Variants of a minibinder against the acetylase RimI

The target is ribosomal protein S18 acetylase RimI from the Telluria group.

Target sequence: MIHIATAQDITALLSIENASFAGDRISRRSFRHLLGHGNTLTLLDARVGAPRGYLMLLFRANSSVARLYTIATHPDFLGRGVAAALLRRAELAARERGCDRLRLEIRHDNQASLGLFHSRDYRIFGQYADYYEDGMHAHRLEKPLAGAR

Starting minibinder sequence: QKKKSNRLNSGPPETDLGAFESWLDELLGDDEDDDSEESDRTWEQHFEAYLELVAEGNIESFEDLKERITKKVEEAN

A model of the two together, with the target as the first chain:
Amino acid sequence: MIHIATAQDITALLSIENASFAGDRISRRSFRHLLGHGNTLTLLDARVGAPRGYLMLLFRANSSVARLYTIATHPDFLGRGVAAALLRRAELAARERGCDRLRLEIRHDNQASLGLFHSRDYRIFGQYADYYEDGMHAHRLEKPLAGAR
Amino acid sequence: QKKKSNRLNSGPPETDLGAFESWLDELLGDDEDDDSEESDRTWEQHFEAYLELVAEGNIESFEDLKERITKKVEEAN
């Protein structure tokens, strides 16, 4: 159900983008490069004919910190645990890659996402003031990955 | 870029991939129909720099990001 996306999945990824966003969509060209890049990992939750959500991790050489670049749930599948399942699989994948924590930024006013990540044991560890073009602050969140366990 | 996003986590607008793509289209000209290997390689160089900087974090503004991408690409050439 959840799998590592390849170039064969670009149409499913675009379907989620097109259903979810009007103007901030990742293009086919960008997905082609992202899916082929060794420092990215894209997880797609799909079954035959029904892409439900995806996320993308970014990695850096010589860093044990993975970064959640984006996570999106198709609107028809909101409220069904799709994002939580994707996050759980992303955390496993980051651990397997040798990362010891996963970090992201969330808009200060995004209460639904703050609730989700907090419920998954992410903790605010910092803040960036005036981070977005509209002046909104960003919370910085992280979760230590249980490398010993 | 004023469209609202339903992403559960949103990186800052200055790291938005759509904004980066729009900037690069302006920088490199009309590349929607341009399938030259040189144009694709230049696009990929900027994209690689973009990914490294976004993964690193600490981007102050879109102008800062553009300047740092350009510098990384120039140093690689």

Every structure and outcome described here is a computational prediction, not a measurement.

Trial 1 introduces R7F, N9V and A55W into the starting binder, which serves as the working design. Binder Arg7 forms a salt bridge with target Glu17 and contacts Phe21, Asp24 and Thr70. Binder Asn9 hydrogen-bonds to the target backbone at Leu68 and Ile71, and binder Ala55 rests against target Leu58 and Arg60. Predicted binding is unchanged, and the mutations are not kept. Phe7 lies near target Ser113 and Leu116, Val9 meets target Leu104, and Trp55 spreads over a patch including target Phe59 and Val65. New nonpolar packing may offset the lost polar bonds.

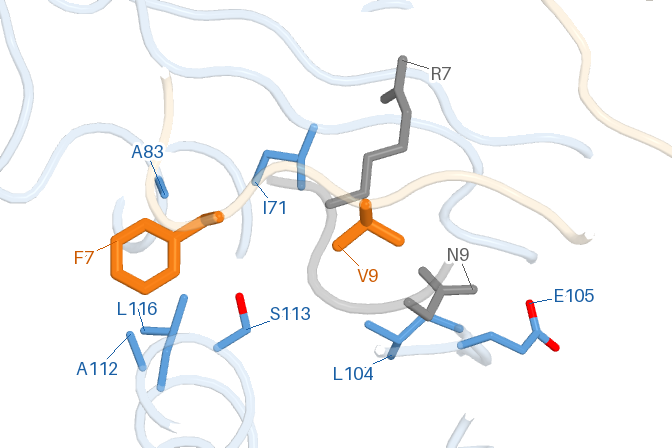
R7F and N9V near target Leu104, Ser113 and Leu116, with old side chains gray, new ones orange and target residues blue. Only one of the repeated predictions is pictured each time, with dashes for its possible hydrogen bonds; only those that persist from model to model count as bonds in the text.

Trial 2 makes S10M, at a loop serine whose backbone hydrogen-bonds to target Tyr132. The mutation is predicted to be harmless but is not retained. Met10 lies against target Leu68, Tyr69 and Leu104, while neighboring binder residues lose hydrogen bonds to target Ser113 and Ile71, which suggests an even trade.

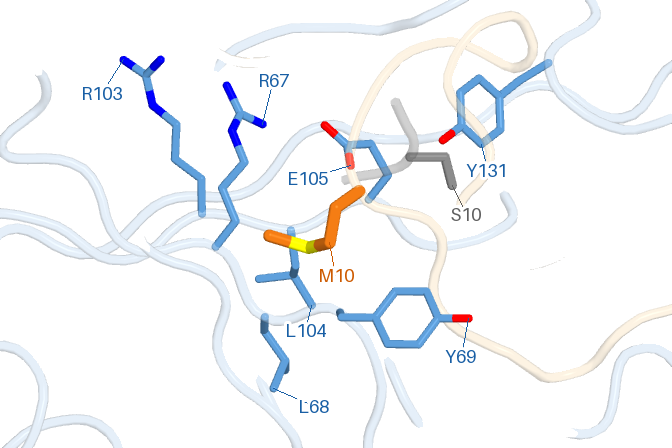
S10M with target Leu68, Tyr69 and Leu104.

Trial 3 tests N9L, replacing the amide that bonds to the backbone of target Leu68 and Ile71. The variant ranks level with the working design, which stands. Leu9 contacts target Thr70, and since its side chain cannot form hydrogen bonds, those of the asparagine appear dispensable.

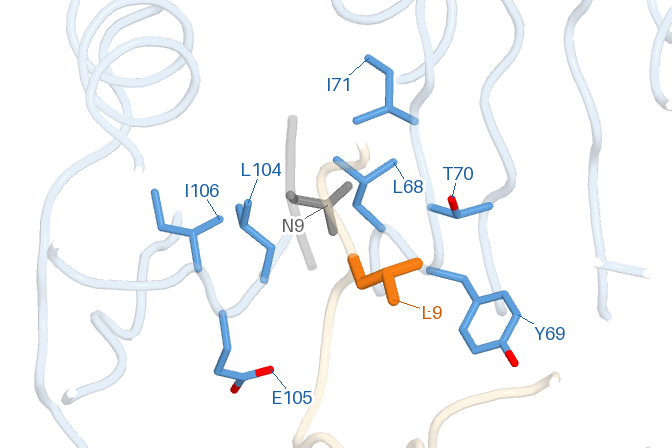
N9L beside target Leu68, Thr70 and Ile71.

Trial 4 combines N9Y, E14D and L51H. Besides the same asparagine, it replaces Glu14, which grazes target Tyr131, and Leu51, which leans from the binder's second helix onto target Leu34 and His37. Predicted affinity holds steady, and the set is dropped. In a shifted pose, Tyr9 hydrogen-bonds to target Asp24 and His51 to target Asn39, while Asp14 has no stable partner. These bonds may compensate for several that the binder's N-terminal loop loses.

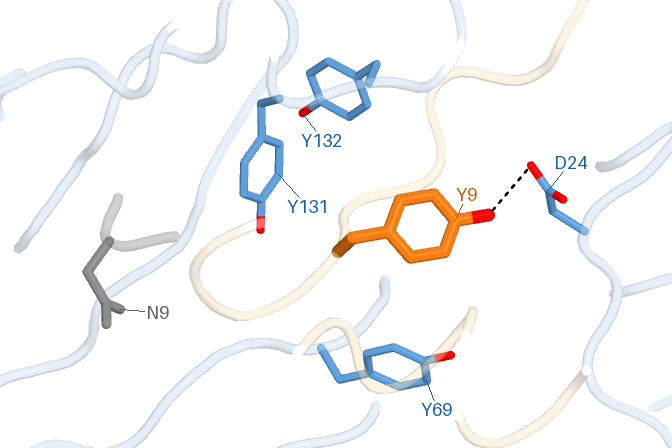
N9Y near target Asp24, Tyr69 and Tyr132.

Trial 5 makes R7Y alone, removing the arginine paired with target Glu17. Predicted binding stays about the same, and the arginine is retained. Tyr7 only brushes target Ile71, but binder Lys3 reaches target Phe21 and binder Ser10 bonds to the backbone of target Leu68. The loop seems able to redistribute its contacts.

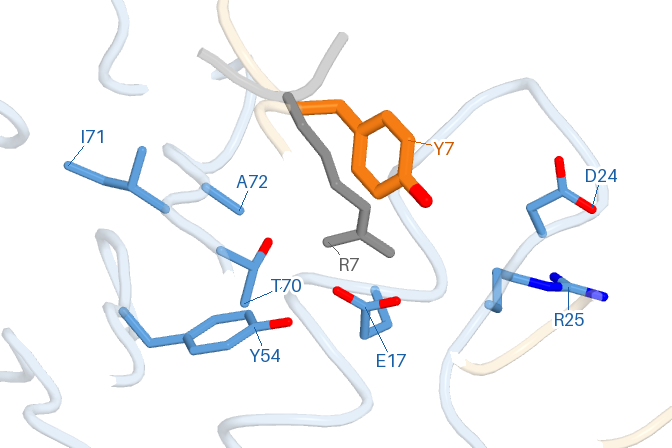
R7Y with target Glu17, Asp24, Thr70 and Ile71.

Trial 6 brings together G11S, E21Q and E56R. Binder Gly11 grazes target Tyr132, Glu21 in the binder's first helix hydrogen-bonds to target Ser27 and Ser30, and binder Glu56 rests on target Arg60. The combination is predicted to be harmless, without earning a place in the working design. The pose shifts, with Gln21 bonding to target Ser30 and the Arg25 backbone, Ser11 making only light contacts and Arg56 none that persist. Gains and losses along the binder's second helix may cancel.

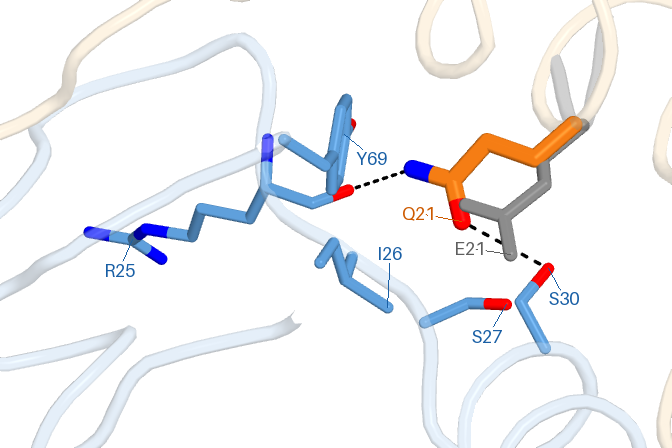
E21Q among target Arg25, Ile26, Ser27 and Ser30.

Trial 7 applies N9S, E56K and I59P. In the binder, Asn9 bonds to the target backbone, Glu56 lies against target Arg60, and Ile59 skims target Tyr131. The variant ranks worse and is discarded. It cannot be placed reliably on the target, so contacts offer no explanation. Proline might distort its loop, or lysine might be unwelcome near target Arg60, although arginine was tolerated at binder position 56. No mutation can be singled out.

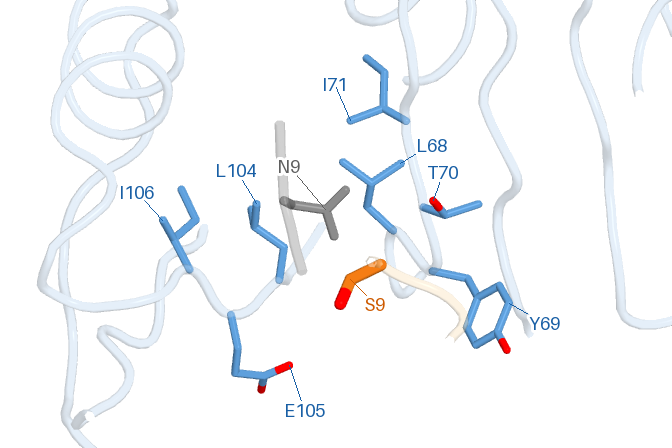
N9S overlaid on the working design's pose, near target Leu68, Ile71 and Leu104.

Trial 8 tests L8S. Binder Leu8 lies against target Ile71, and its backbone bonds to that residue and to target Asn110 and Ser113. Predicted affinity is essentially unchanged, and leucine stays. Ser8 contacts target Arg107 instead, which suggests that this pose does not depend on the leucine as an anchor.

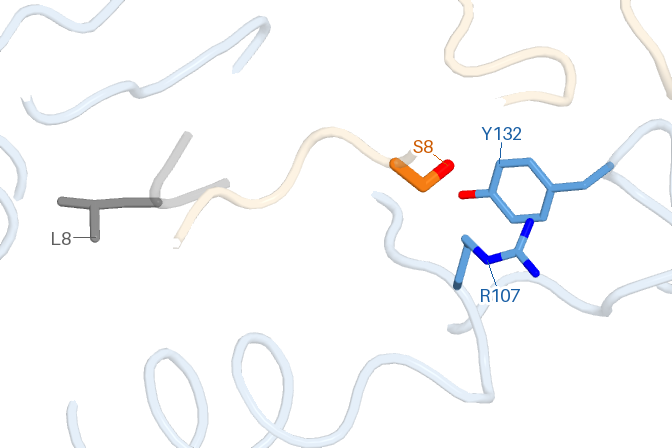
L8S with target Arg107 and Tyr132.

Trial 9 combines L8D, S10V and E21D, at binder residues that engage target Ile71, Tyr132 and the Ser27/Ser30 pair, respectively. It ranks alongside the working design and is set aside. The binder shifts so that Asp8 meets target Arg107 and bonds to Asn110, Val10 rests on target Tyr69, and the shorter Asp21 makes only glancing contacts. A new salt bridge from binder Asp40 to target Arg32 may help balance the lost hydrogen bonds.

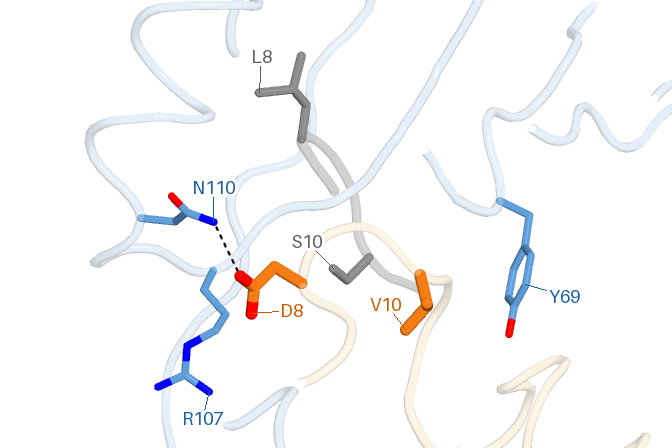
L8D and S10V near target Tyr69, Arg107 and Asn110.

Trial 10 makes N9S, E14Y and E60K. Binder Asn9 bonds to target Leu68 and Ile71, whereas binder Glu14 only skims target Tyr131 and binder Glu60 has no lasting contact. Predicted binding is unchanged, and nothing is carried forward. Ser9 bonds to the backbone of target Glu105, and the other two positions remain peripheral. Serine is tolerated here, so the decline in trial 7 probably involves E56K, I59P or that particular combination.

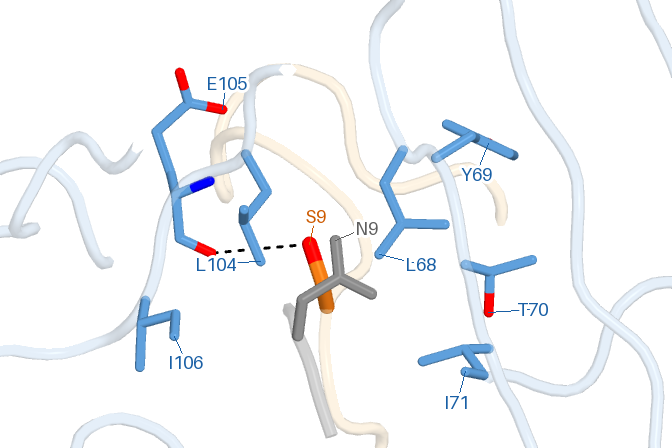
N9S beside target Leu104, Glu105 and Ile106.

Trial 11 introduces N6Y, where the loop asparagine rests against target Phe21. The ranking hardly moves, and the working design remains as it is. Tyr6 brushes target Ile71 and Ser113, apparently finding no snug site for its ring.

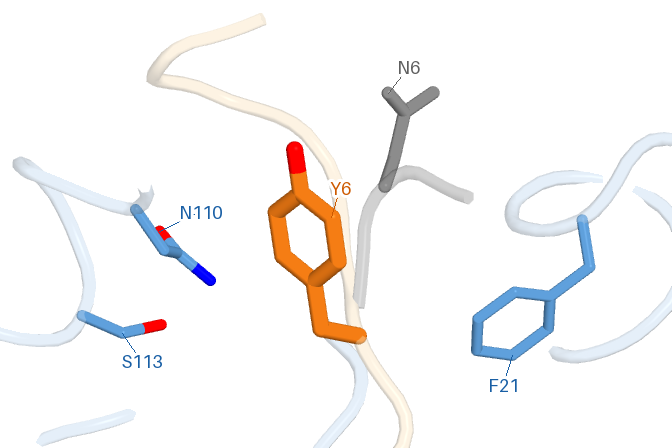
N6Y with target Phe21, Asn110 and Ser113.

Trial 12 makes F47E in the binder's second helix, where the phenylalanine lies across target His33 and Leu34. The mutation is predicted to be harmful and is rejected. No dependable binding arrangement emerges. A likely cause is that glutamate removes aromatic packing and puts a charge where it would be costly to bury.

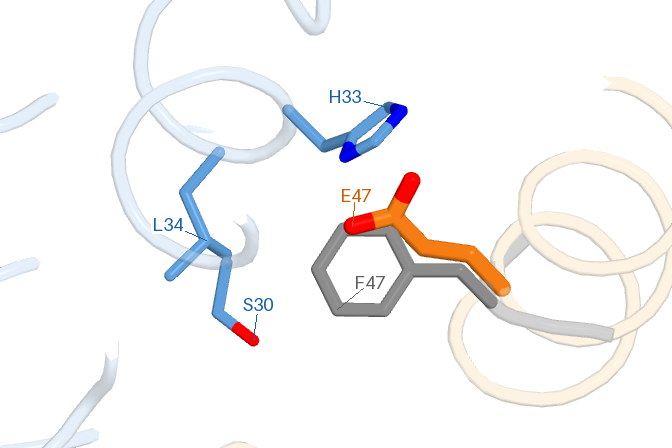
F47E overlaid on the working design's pose, near target Ser30, His33 and Leu34.

Trial 13 tests E21L, replacing the glutamate that hydrogen-bonds to target Ser27 and Ser30. Predicted binding is greatly improved, and this variant becomes the working design. Leu21 makes only light contact with target Ser30, Leu34 and Tyr69, but the pose shifts. The binder loop gives up hydrogen bonds to target Ile71 and Ser113 and gains backbone bonds from Asn9 to target Glu105 and from Gly11 to target Glu105 and Tyr131. Variants carrying glutamine or aspartate here, alongside other mutations, show no gain, so hydrophobic character may matter more than loss of charge. Leucine may favor the new seating, since its own contacts seem too slight to explain so large an effect.

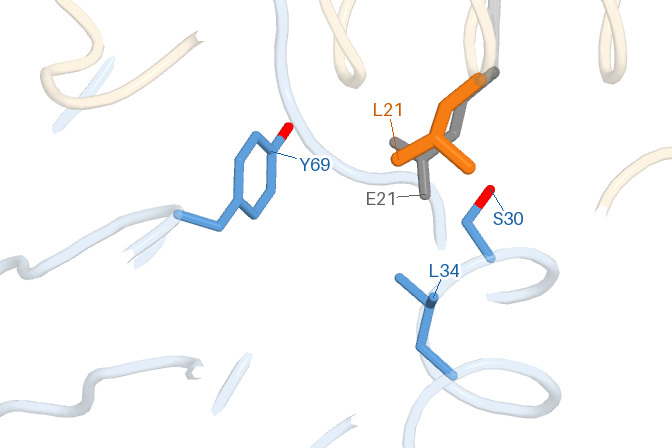
E21L with target Ser30, Leu34 and Tyr69.

Trial 14 makes P12I, at a loop proline that now rests on target Tyr128. Predicted affinity falls, so proline is kept. Ile12 contacts the same tyrosine, and the contacts therefore leave the loss unexplained. Proline's restricted backbone may help hold the loop in shape.

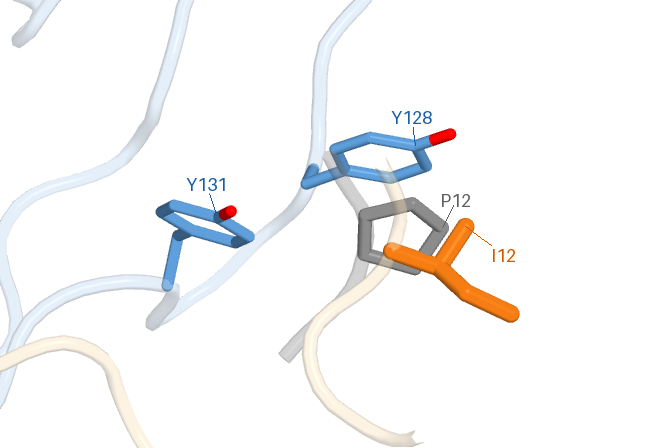
P12I beside target Tyr128 and Tyr131.

Trial 15 tests R7I, with the arginine still engaging target Glu17, Phe21, Asp24 and Thr70. The mutation is predicted to be harmless and is not adopted. Ile7 settles against target Ile71, Ser113 and Phe117, while binder Asn9 loses its backbone bond to target Glu105. Nonpolar packing again seems to substitute for the polar network without bettering it.

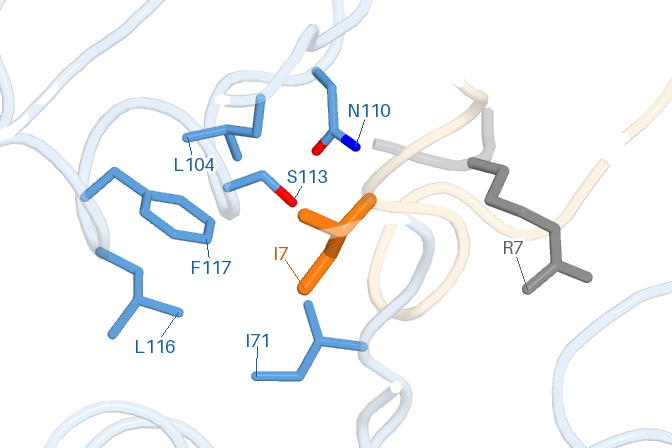
R7I near target Ile71, Ser113 and Phe117.

Trial 16 combines N9A, S39T and V54A. Binder Asn9 pairs backbone to backbone with target Glu105, while Ser39 and Val54 in the binder's second helix graze target Arg29 and Arg60, respectively. Predicted affinity rises, and all three mutations enter the working design. Ala9 keeps the backbone bond and adds packing against target Tyr131, Thr39 has no stable contact, and Ala54 still skims target Arg60. Binder Lys2 gains a salt bridge to target Asp130 and contacts with Tyr132 and Glu133. A better seated N-terminus may account for the gain, which cannot be assigned to any one mutation.

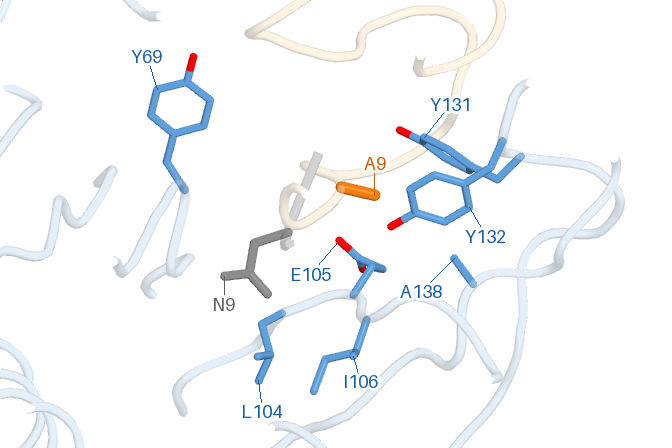
N9A with target Glu105, Tyr131 and Tyr132.

Trial 17 applies K4Y, G29W and D40T. Binder Lys4 contacts target Asp24 and Glu133, the backbone of binder Gly29 bonds to target Arg29, and binder Asp40 forms a salt bridge with target Arg32 and a hydrogen bond with His33. Predicted binding is reduced, and the set is rejected. Tyr4 and Trp29 merely brush target Leu78 and Arg29, respectively, and Thr40 keeps only packing against target His33. Binder Lys2 also loses its recently gained contacts. Weaker charge pairing in both regions is a plausible cause, though the individual effects cannot be separated.

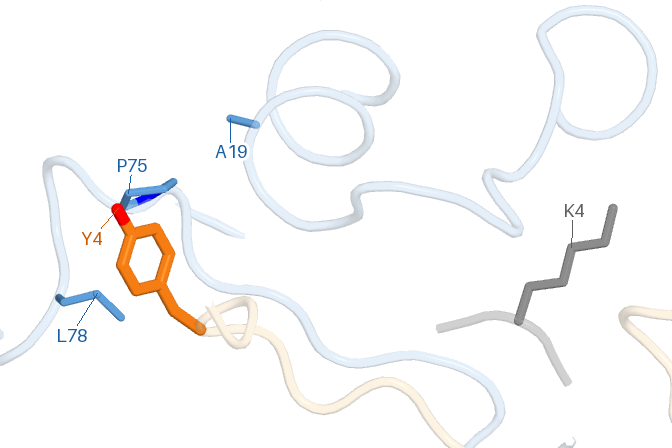
K4Y near target Ala19, Pro75 and Leu78.

The best design overall is that of trial 16, carrying N9A, E21L, S39T and V54A. It ranks far better than the start, and its interface is predicted with confidence.

Final sequence: QKKKSNRLASGPPETDLGAFLSWLDELLGDDEDDDSEETDRTWEQHFEAYLELAAEGNIESFEDLKERITKKVEEAN

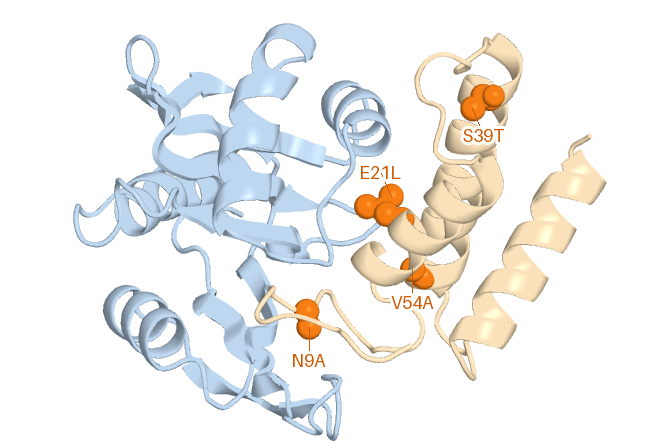
The final complex, with the target pale blue, the binder pale orange and side chains that differ from the start as orange spheres.

The predictions favor a binder that runs a loop along the target's strands and sets helices against the target helix spanning Arg28 to Leu34. The clearest preference is for a nonpolar residue at binder position 21, where leucine rests on target Tyr69 in the final model. Single mutations also support proline at position 12, against target Tyr128, and phenylalanine at position 47, finally against target Leu34 and His37. Binder Leu8, Leu17 and Trp43 add hydrophobic packing, while the small Ala9 and Gly11 bond through their backbones to target Glu105.

The modelled interface also favors complementary charges, although no single mutation shows them to be necessary. Basic binder residues Lys2 and Arg7 meet target Asp130 and Glu17, and acidic binder residues Asp25, Asp35 and Asp40 face target Arg29 and Arg32. Binder positions 6 to 10 accept varied side chains, but larger nonpolar or aromatic substitutions there bring no predicted gain. The changes to avoid are an acidic residue at position 47, replacing the proline at position 12, and the combinations N9S/E56K/I59P and K4Y/G29W/D40T, the latter of which removes salt bridges in two separate parts of the interface.